Designing a minibinder against a fungal velvet factor

The target was a velvet factor from Apiospora kogelbergensis, possibly a single domain of the full protein. Velvet proteins regulate development and secondary metabolism in fungi.

Target sequence: MSDEVRMYVEIQPPAVAQVGQPLRPRLTVSLDGSAAPAFIAAYLMDLDGEPSTQLQGGTDAASPMPYEATEDGASTLPRQFTVFRSLSILAAGKYRLFVDAQAYDADAQMYYRVASVTTDIIDVRNREVAATKPTPAQKALLKDLQYAGFF

The starting binder had 65 residues, with an N-terminal loop and two helices facing the target.

Starting sequence: MSELLLLVTDEQFQEIINELQRKFQKEFDAAEKIEDPEVRRELQNILYDEMAKEFVEAMQELQQQ

The predicted pose of the binder on its target:
């Protein structure tokens, strides 16, 4: 359907991360279509799908910034971006992030899911890990988003 | 998204979201009135972090039933 909304992971979290350290590169997602999410949030799950409270900063993307995050009008598709600025995972283990976008139906006075996505696996370790470098395309995207004020 | 093995149904997920959003409604309304966008964003992020934690706890509680 032409009005169906999908979420894409534009920049995956790092494959390997250190407990308590901000995830770099920053998880970046986008929505296609004319969706107007009220918030976007990330939730931590182990590989069996068990939810965990050992996540910090998963809700910065819940701000209305994704509505204002569409880059200049030269885009062939309207896209709304969200950057998770300060995610960190507080326990060692292997996880995925579940990212969920919710909109508000004022008539029904209820939130409803617009789109969701699950990230690649993050192997979180207690010891120091080498920084994961974004690809040139990801670096360019992050530069544009930083200039626009997303982080 | 069918590959995601959350321990709750999509319906349960949505019920928890809506319950928590109603619980925090007054705080979100107050935060929305803040004119400084950086302060507004910071407060909104704190509120969403609290909700996300309660959301996970609610999902975990359903697992014990």

The site spanned target strands carrying the aromatic residues F39, Y43, F98 and Y111, with the polar D100, Q102 and R113 nearby. Target loops around P51 and T59 completed it.

Nothing here was measured: the structures were computed, and the effect of each change was inferred from the modelled interface. All substitutions were in the binder, and each mutant was compared with the parent sequence, meaning the best design up to that point.

1. L5I+F55H was predicted to bind better than the parent sequence. In the binder's N-terminal loop, L5 had only grazed the target's G49, whereas I5 settled against its M45 and F98. On helix 2, H55 preserved the packing of F55 against the target's Y43 and added a hydrogen bond, something an imidazole ring can do and a phenyl ring cannot. Either change could explain the gain, and both were carried forward.

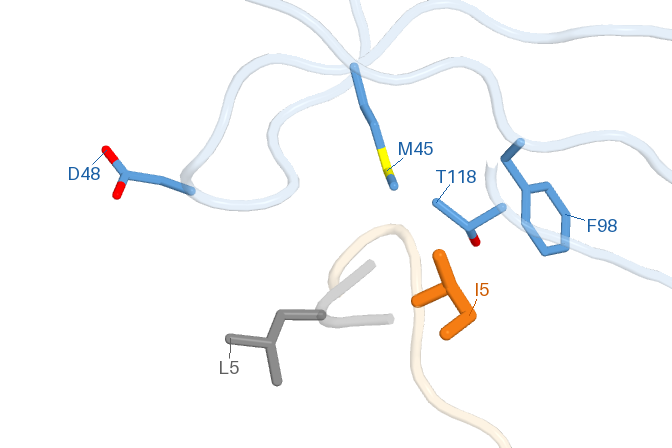
L5I beside the target's M45 and F98, with the old side chain in gray, the new one in orange and target residues in blue. These views use one predicted model apiece and draw its polar contacts as dashes; the description keeps to bonds found in a majority of the models.

2. For N45T, the prediction was improved binding. On helix 2, N45 had hydrogen-bonded to the backbone of the target's A61, while T45 rested against neighboring D60. A compact, branched side chain may have fitted this loop better, although the contacts alone did not explain why giving up a hydrogen bond helped. T45 was kept.

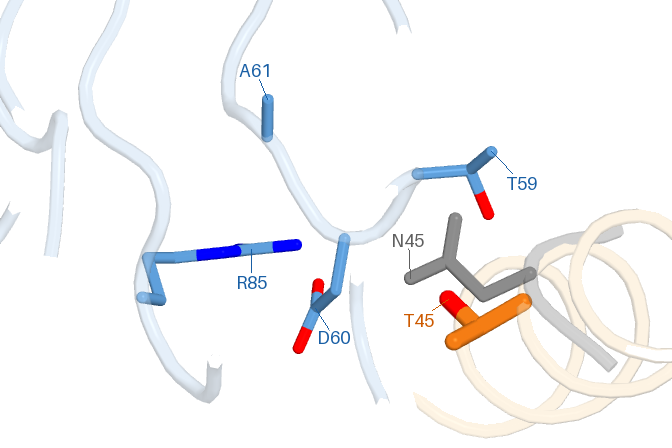
N45T next to the target's T59, D60 and A61.

3. Modelled binding deteriorated sharply after F13L. From helix 1, the F13 ring had lain against the target's Y43, F98, D100 and R113. With leucine, the binder could not be placed reliably at all. Leucine is also hydrophobic, so the size and flat face of the ring probably mattered. F13 stayed.

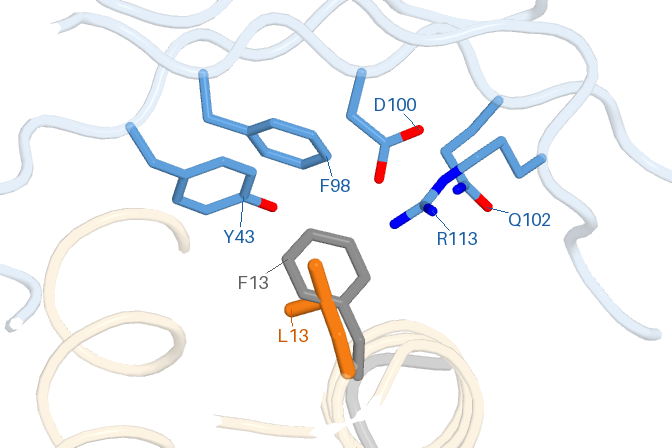
F13L among the target's Y43, F98, D100 and R113.

4. D49S+Q60I appeared neutral for predicted binding. On helix 2, D49 had hydrogen-bonded to the backbone of the target's G57, and the shorter serine merely brushed its T59. Position 60 exchanged a hydrogen bond to the target's P51 backbone for packing against that proline. The binder's N-terminal loop also shifted, with L4 gaining contacts as I5 and L6 lost some. Gains and losses may have cancelled, and neither substitution was adopted from this mutant.

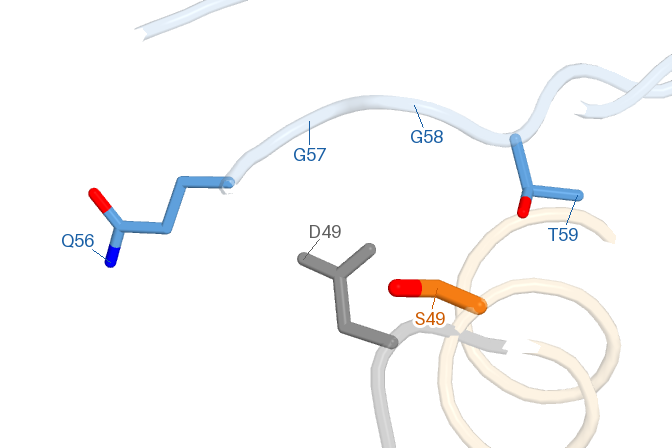
D49S near the target's G57 and T59.

5. I34L+Q44L+A52I came out ahead of the parent sequence in predicted binding. Loop position 34 had no lasting target contact before or after, and L44 on helix 2 only skimmed the target's A61. The clearest change was further along that helix, where I52 reached the target's A41 and Y43, which alanine had not. The binder's Y48 also gained a hydrogen bond to the target's Y111. Filling hydrophobic space at position 52 was a plausible cause, but it was not tested alone. All three substitutions were retained.

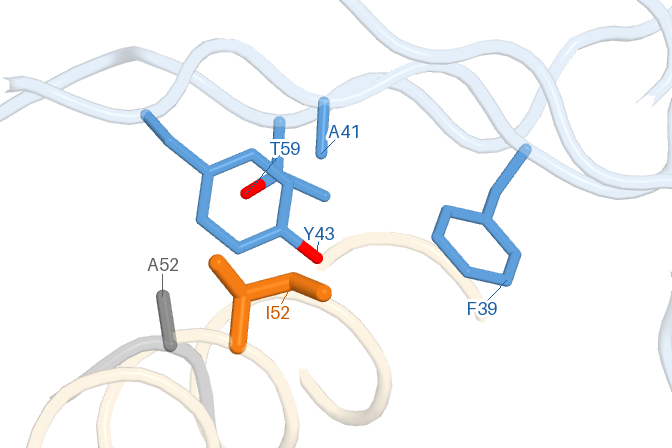
A52I facing the target's F39, A41, Y43 and T59.

6. For F13V+R41E, the prediction was much weaker binding. No dependable pose emerged. Valine removed the ring that had covered the target's Y43 and F98. Glutamate replaced a helix 2 arginine that had formed a salt bridge with the target's D60, so it may have introduced repulsion. The earlier F13L result suggested that losing the ring could have been enough, leaving the effect of R41E unknown. The pair was dropped.

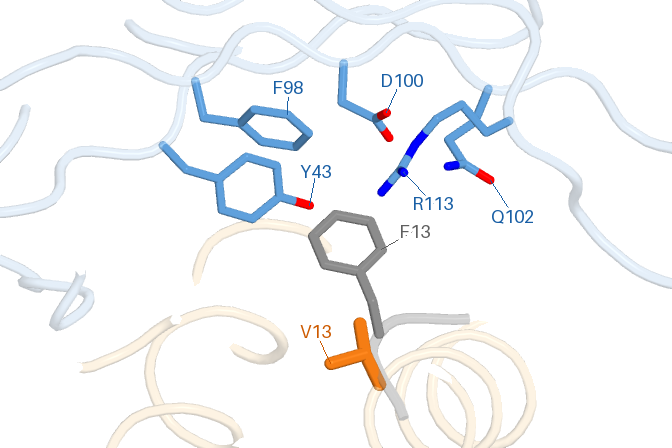
F13V laid onto the earlier design's pose, with the target's Y43, F98, D100 and R113.

7. Predicted binding declined after L7R+D49H. In the binder's loop, R7 still lay against the target's G49 and E50 and added a backbone hydrogen bond to G49, but its charge found no salt bridge. H49 lost the hydrogen bond that aspartate had made to the target's T59. The binder's I5 and L6 also gave up packing, so the cost could have arisen in either region. The parent sequence was unchanged.

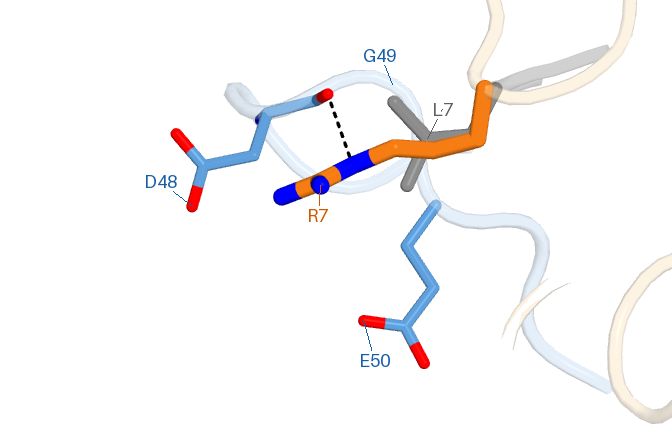
L7R alongside the target's D48, G49 and E50.

8. Q21V+E57Q appeared to compromise binding in the model. On helix 1, valine touched the target's Y111 as glutamine had, while position 57 on helix 2 remained at the fringe of the target's T53. Nearby, the binder's I17 moved from the target's Y111 to F39, and its T45 and Y48 lost contact with the target's A61. The direct contacts offered no clear cause, and neither substitution was kept.

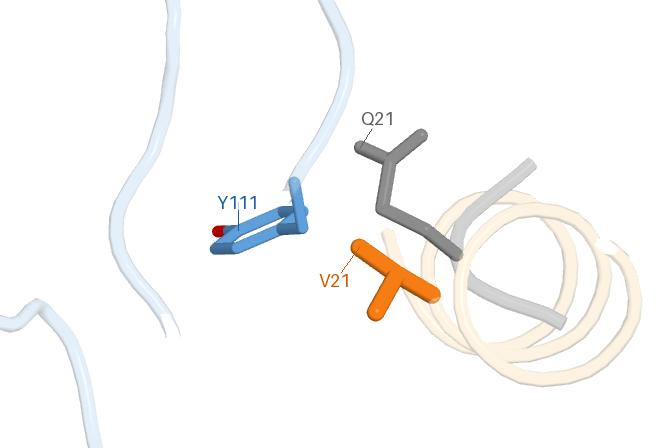
Q21V against the target's Y111.

9. I17L+Q60I was predicted to outperform the parent sequence. On helix 1, L17 maintained contact with the target's Q102 and Y111 and also reached F39. I60 again traded a backbone hydrogen bond for packing on the target's P51, and the binder's Y48 lost its hydrogen bond to Y111. Leucine's different branching may have suited the space between the aromatic rings. Q60I had earlier appeared in a neutral pair, but that did not settle its contribution here. Both were carried forward.

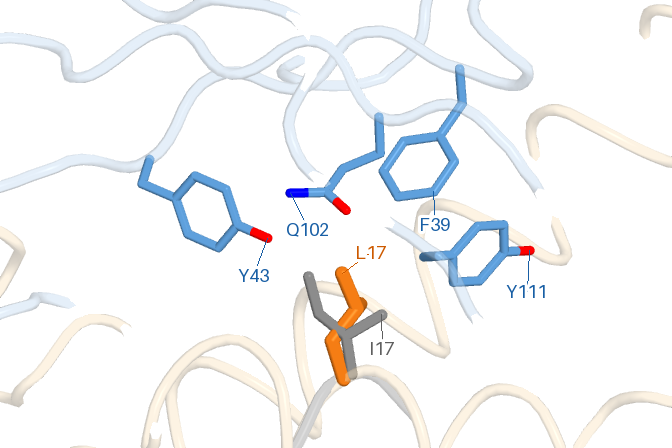
I17L among the target's F39, Q102 and Y111.

10. For L4M+F13V, the model indicated a large loss of binding. M4, in the binder's loop, made glancing contact with the target's M45 and F98, where leucine had made no steady contact. V13 no longer reached the target's Y43 or F98 and only grazed D100 and R113. New hydrogen bonds from the binder's Q21 and Y48 to the target's Y111 did not make up the loss. The missing ring was again the likeliest cause, and the mutant was set aside.

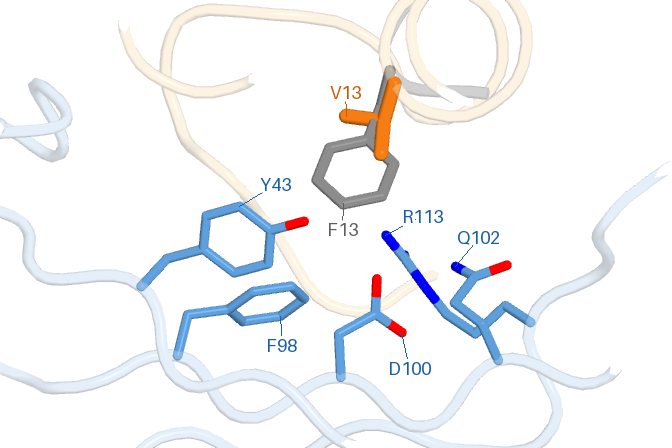
F13V with the target's Y43, F98, D100 and R113.

11. Computed binding fell steeply after Y48F. This helix 2 ring lay against the target's F39 and T59 with or without its hydroxyl. Elsewhere, the binder's I5, L6 and M51 lost contact with the target's F98, Y43 and F39, respectively. The hydroxyl had bonded to the target's Y111 in some models, though not in that of the parent sequence. It may have helped seat the binder, but the contacts did not fully explain so large an effect. Y48 remained.

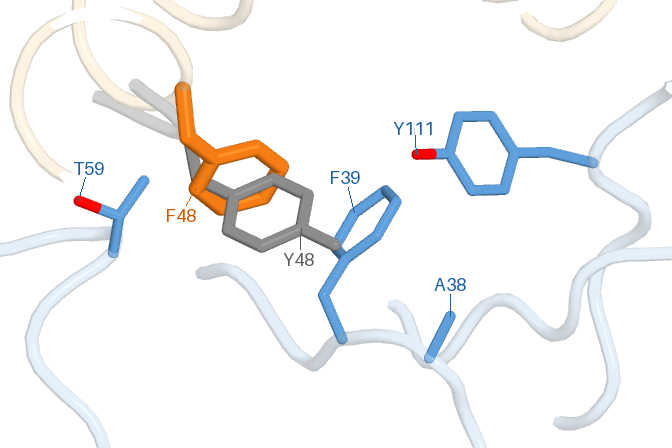
Y48F near the target's F39, T59 and Y111.

12. L17F appeared to weaken predicted binding. Phenylalanine met the same target residues as leucine, namely F39, Q102 and Y111, and no contact was lost elsewhere. The contacts therefore gave no explanation, although the larger, rigid ring may have fitted the space less comfortably. L17 was retained.

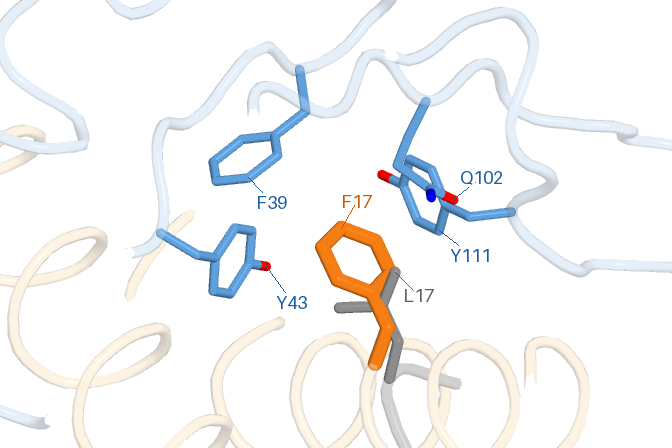
L17F beside the target's F39, Q102 and Y111.

13. H55V was predicted to bind far worse than the parent sequence. Histidine had both packed against and hydrogen-bonded to the target's Y43, while valine hardly reached it. The binder's F13 also lost contact with the target's F98. Position 55 seemed to need a ring's reach, perhaps helped by a polar atom, and H55 stayed.

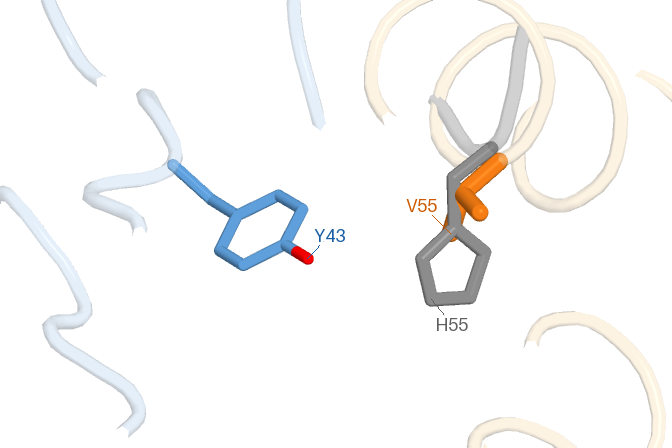
H55V opposite the target's Y43.

14. For F13G+R41Y+I60Y, the prediction was greatly weakened binding. Glycine left position 13 without lasting target contact and may also have loosened helix 1. Y41 hydrogen-bonded to the target's D60 and removed a positive charge from beside its R85, while Y60 made only slight contact with the target's P51. Any benefit at position 41 could have been masked by the loss of F13. None of these substitutions was adopted.

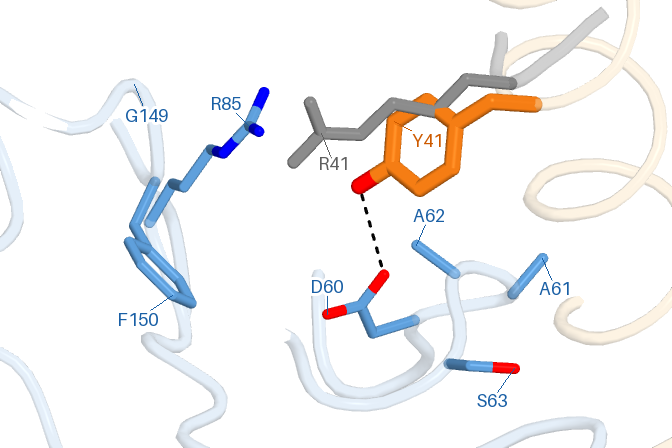
R41Y near the target's D60, A61 and R85.

15. Predicted binding remained comparable after D10N. On helix 1, the salt bridge to the target's R113 became a hydrogen bond to the same residue. A neutral polar partner apparently served about as well as a charged one. With no clear gain, D10 was kept.

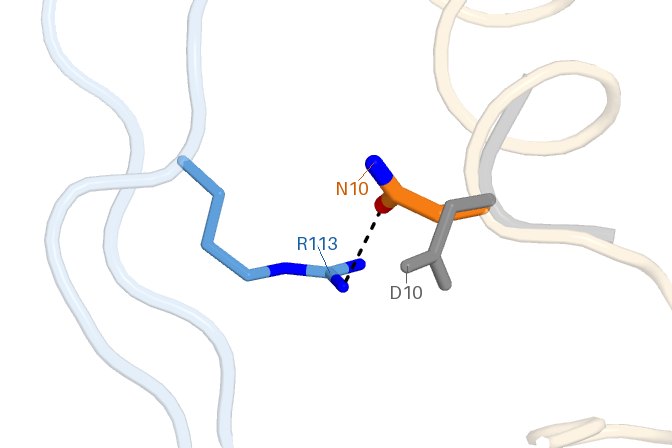
D10N next to the target's R113.

16. V56N appeared to reduce binding in the model. From helix 2, valine had packed against the target's Y43, S52 and T53, whereas asparagine held only Y43. The binder's Q63 also lost contact with the target's P51. A polar amide with no new hydrogen bond was probably a poor replacement for valine's nonpolar surface, and V56 stayed.

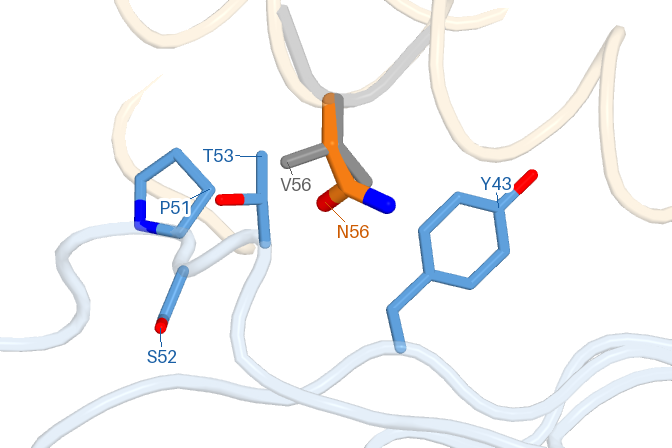
V56N among the target's Y43, S52 and T53.

The best design was mutant 9, which carried L5I+I17L+I34L+Q44L+N45T+A52I+F55H+Q60I relative to the start. It was predicted to bind far better than the starting design, with a confidently modelled interface.

Final sequence: MSELILLVTDEQFQEILNELQRKFQKEFDAAEKLEDPEVRRELLTILYDEMIKEHVEAMIELQQQ

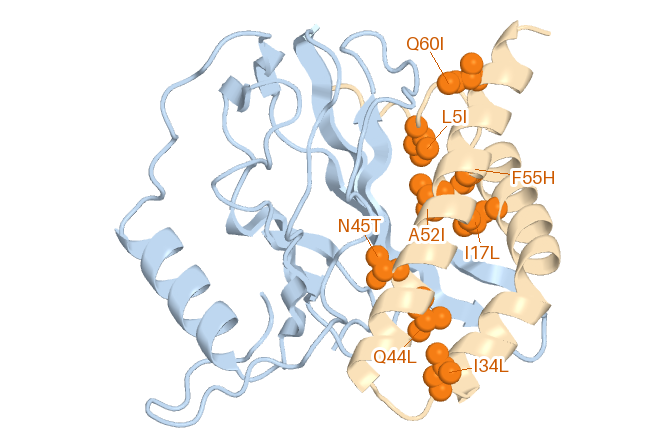
The final complex, with the target in pale blue, the binder in pale orange and side chains that differ from the start as orange spheres.

Overall, the predictions favored a binder that covered the target's aromatic strand surface with well-fitted side chains. The strongest preferences were for binder F13 over the target's Y43 and F98, H55 against its Y43, and Y48 against its F39 and T59. Around these, the favored designs had aliphatic residues at binder positions 5, 17, 52 and 56, although I5 and I52 were never tested alone. At the polar edges, threonine was preferred to asparagine at binder position 45, and either aspartate or asparagine at position 10 suited the target's R113. The predictions argued against smaller side chains at 13 or 55, removing the hydroxyl at 48, phenylalanine at 17 and a polar amide at 56.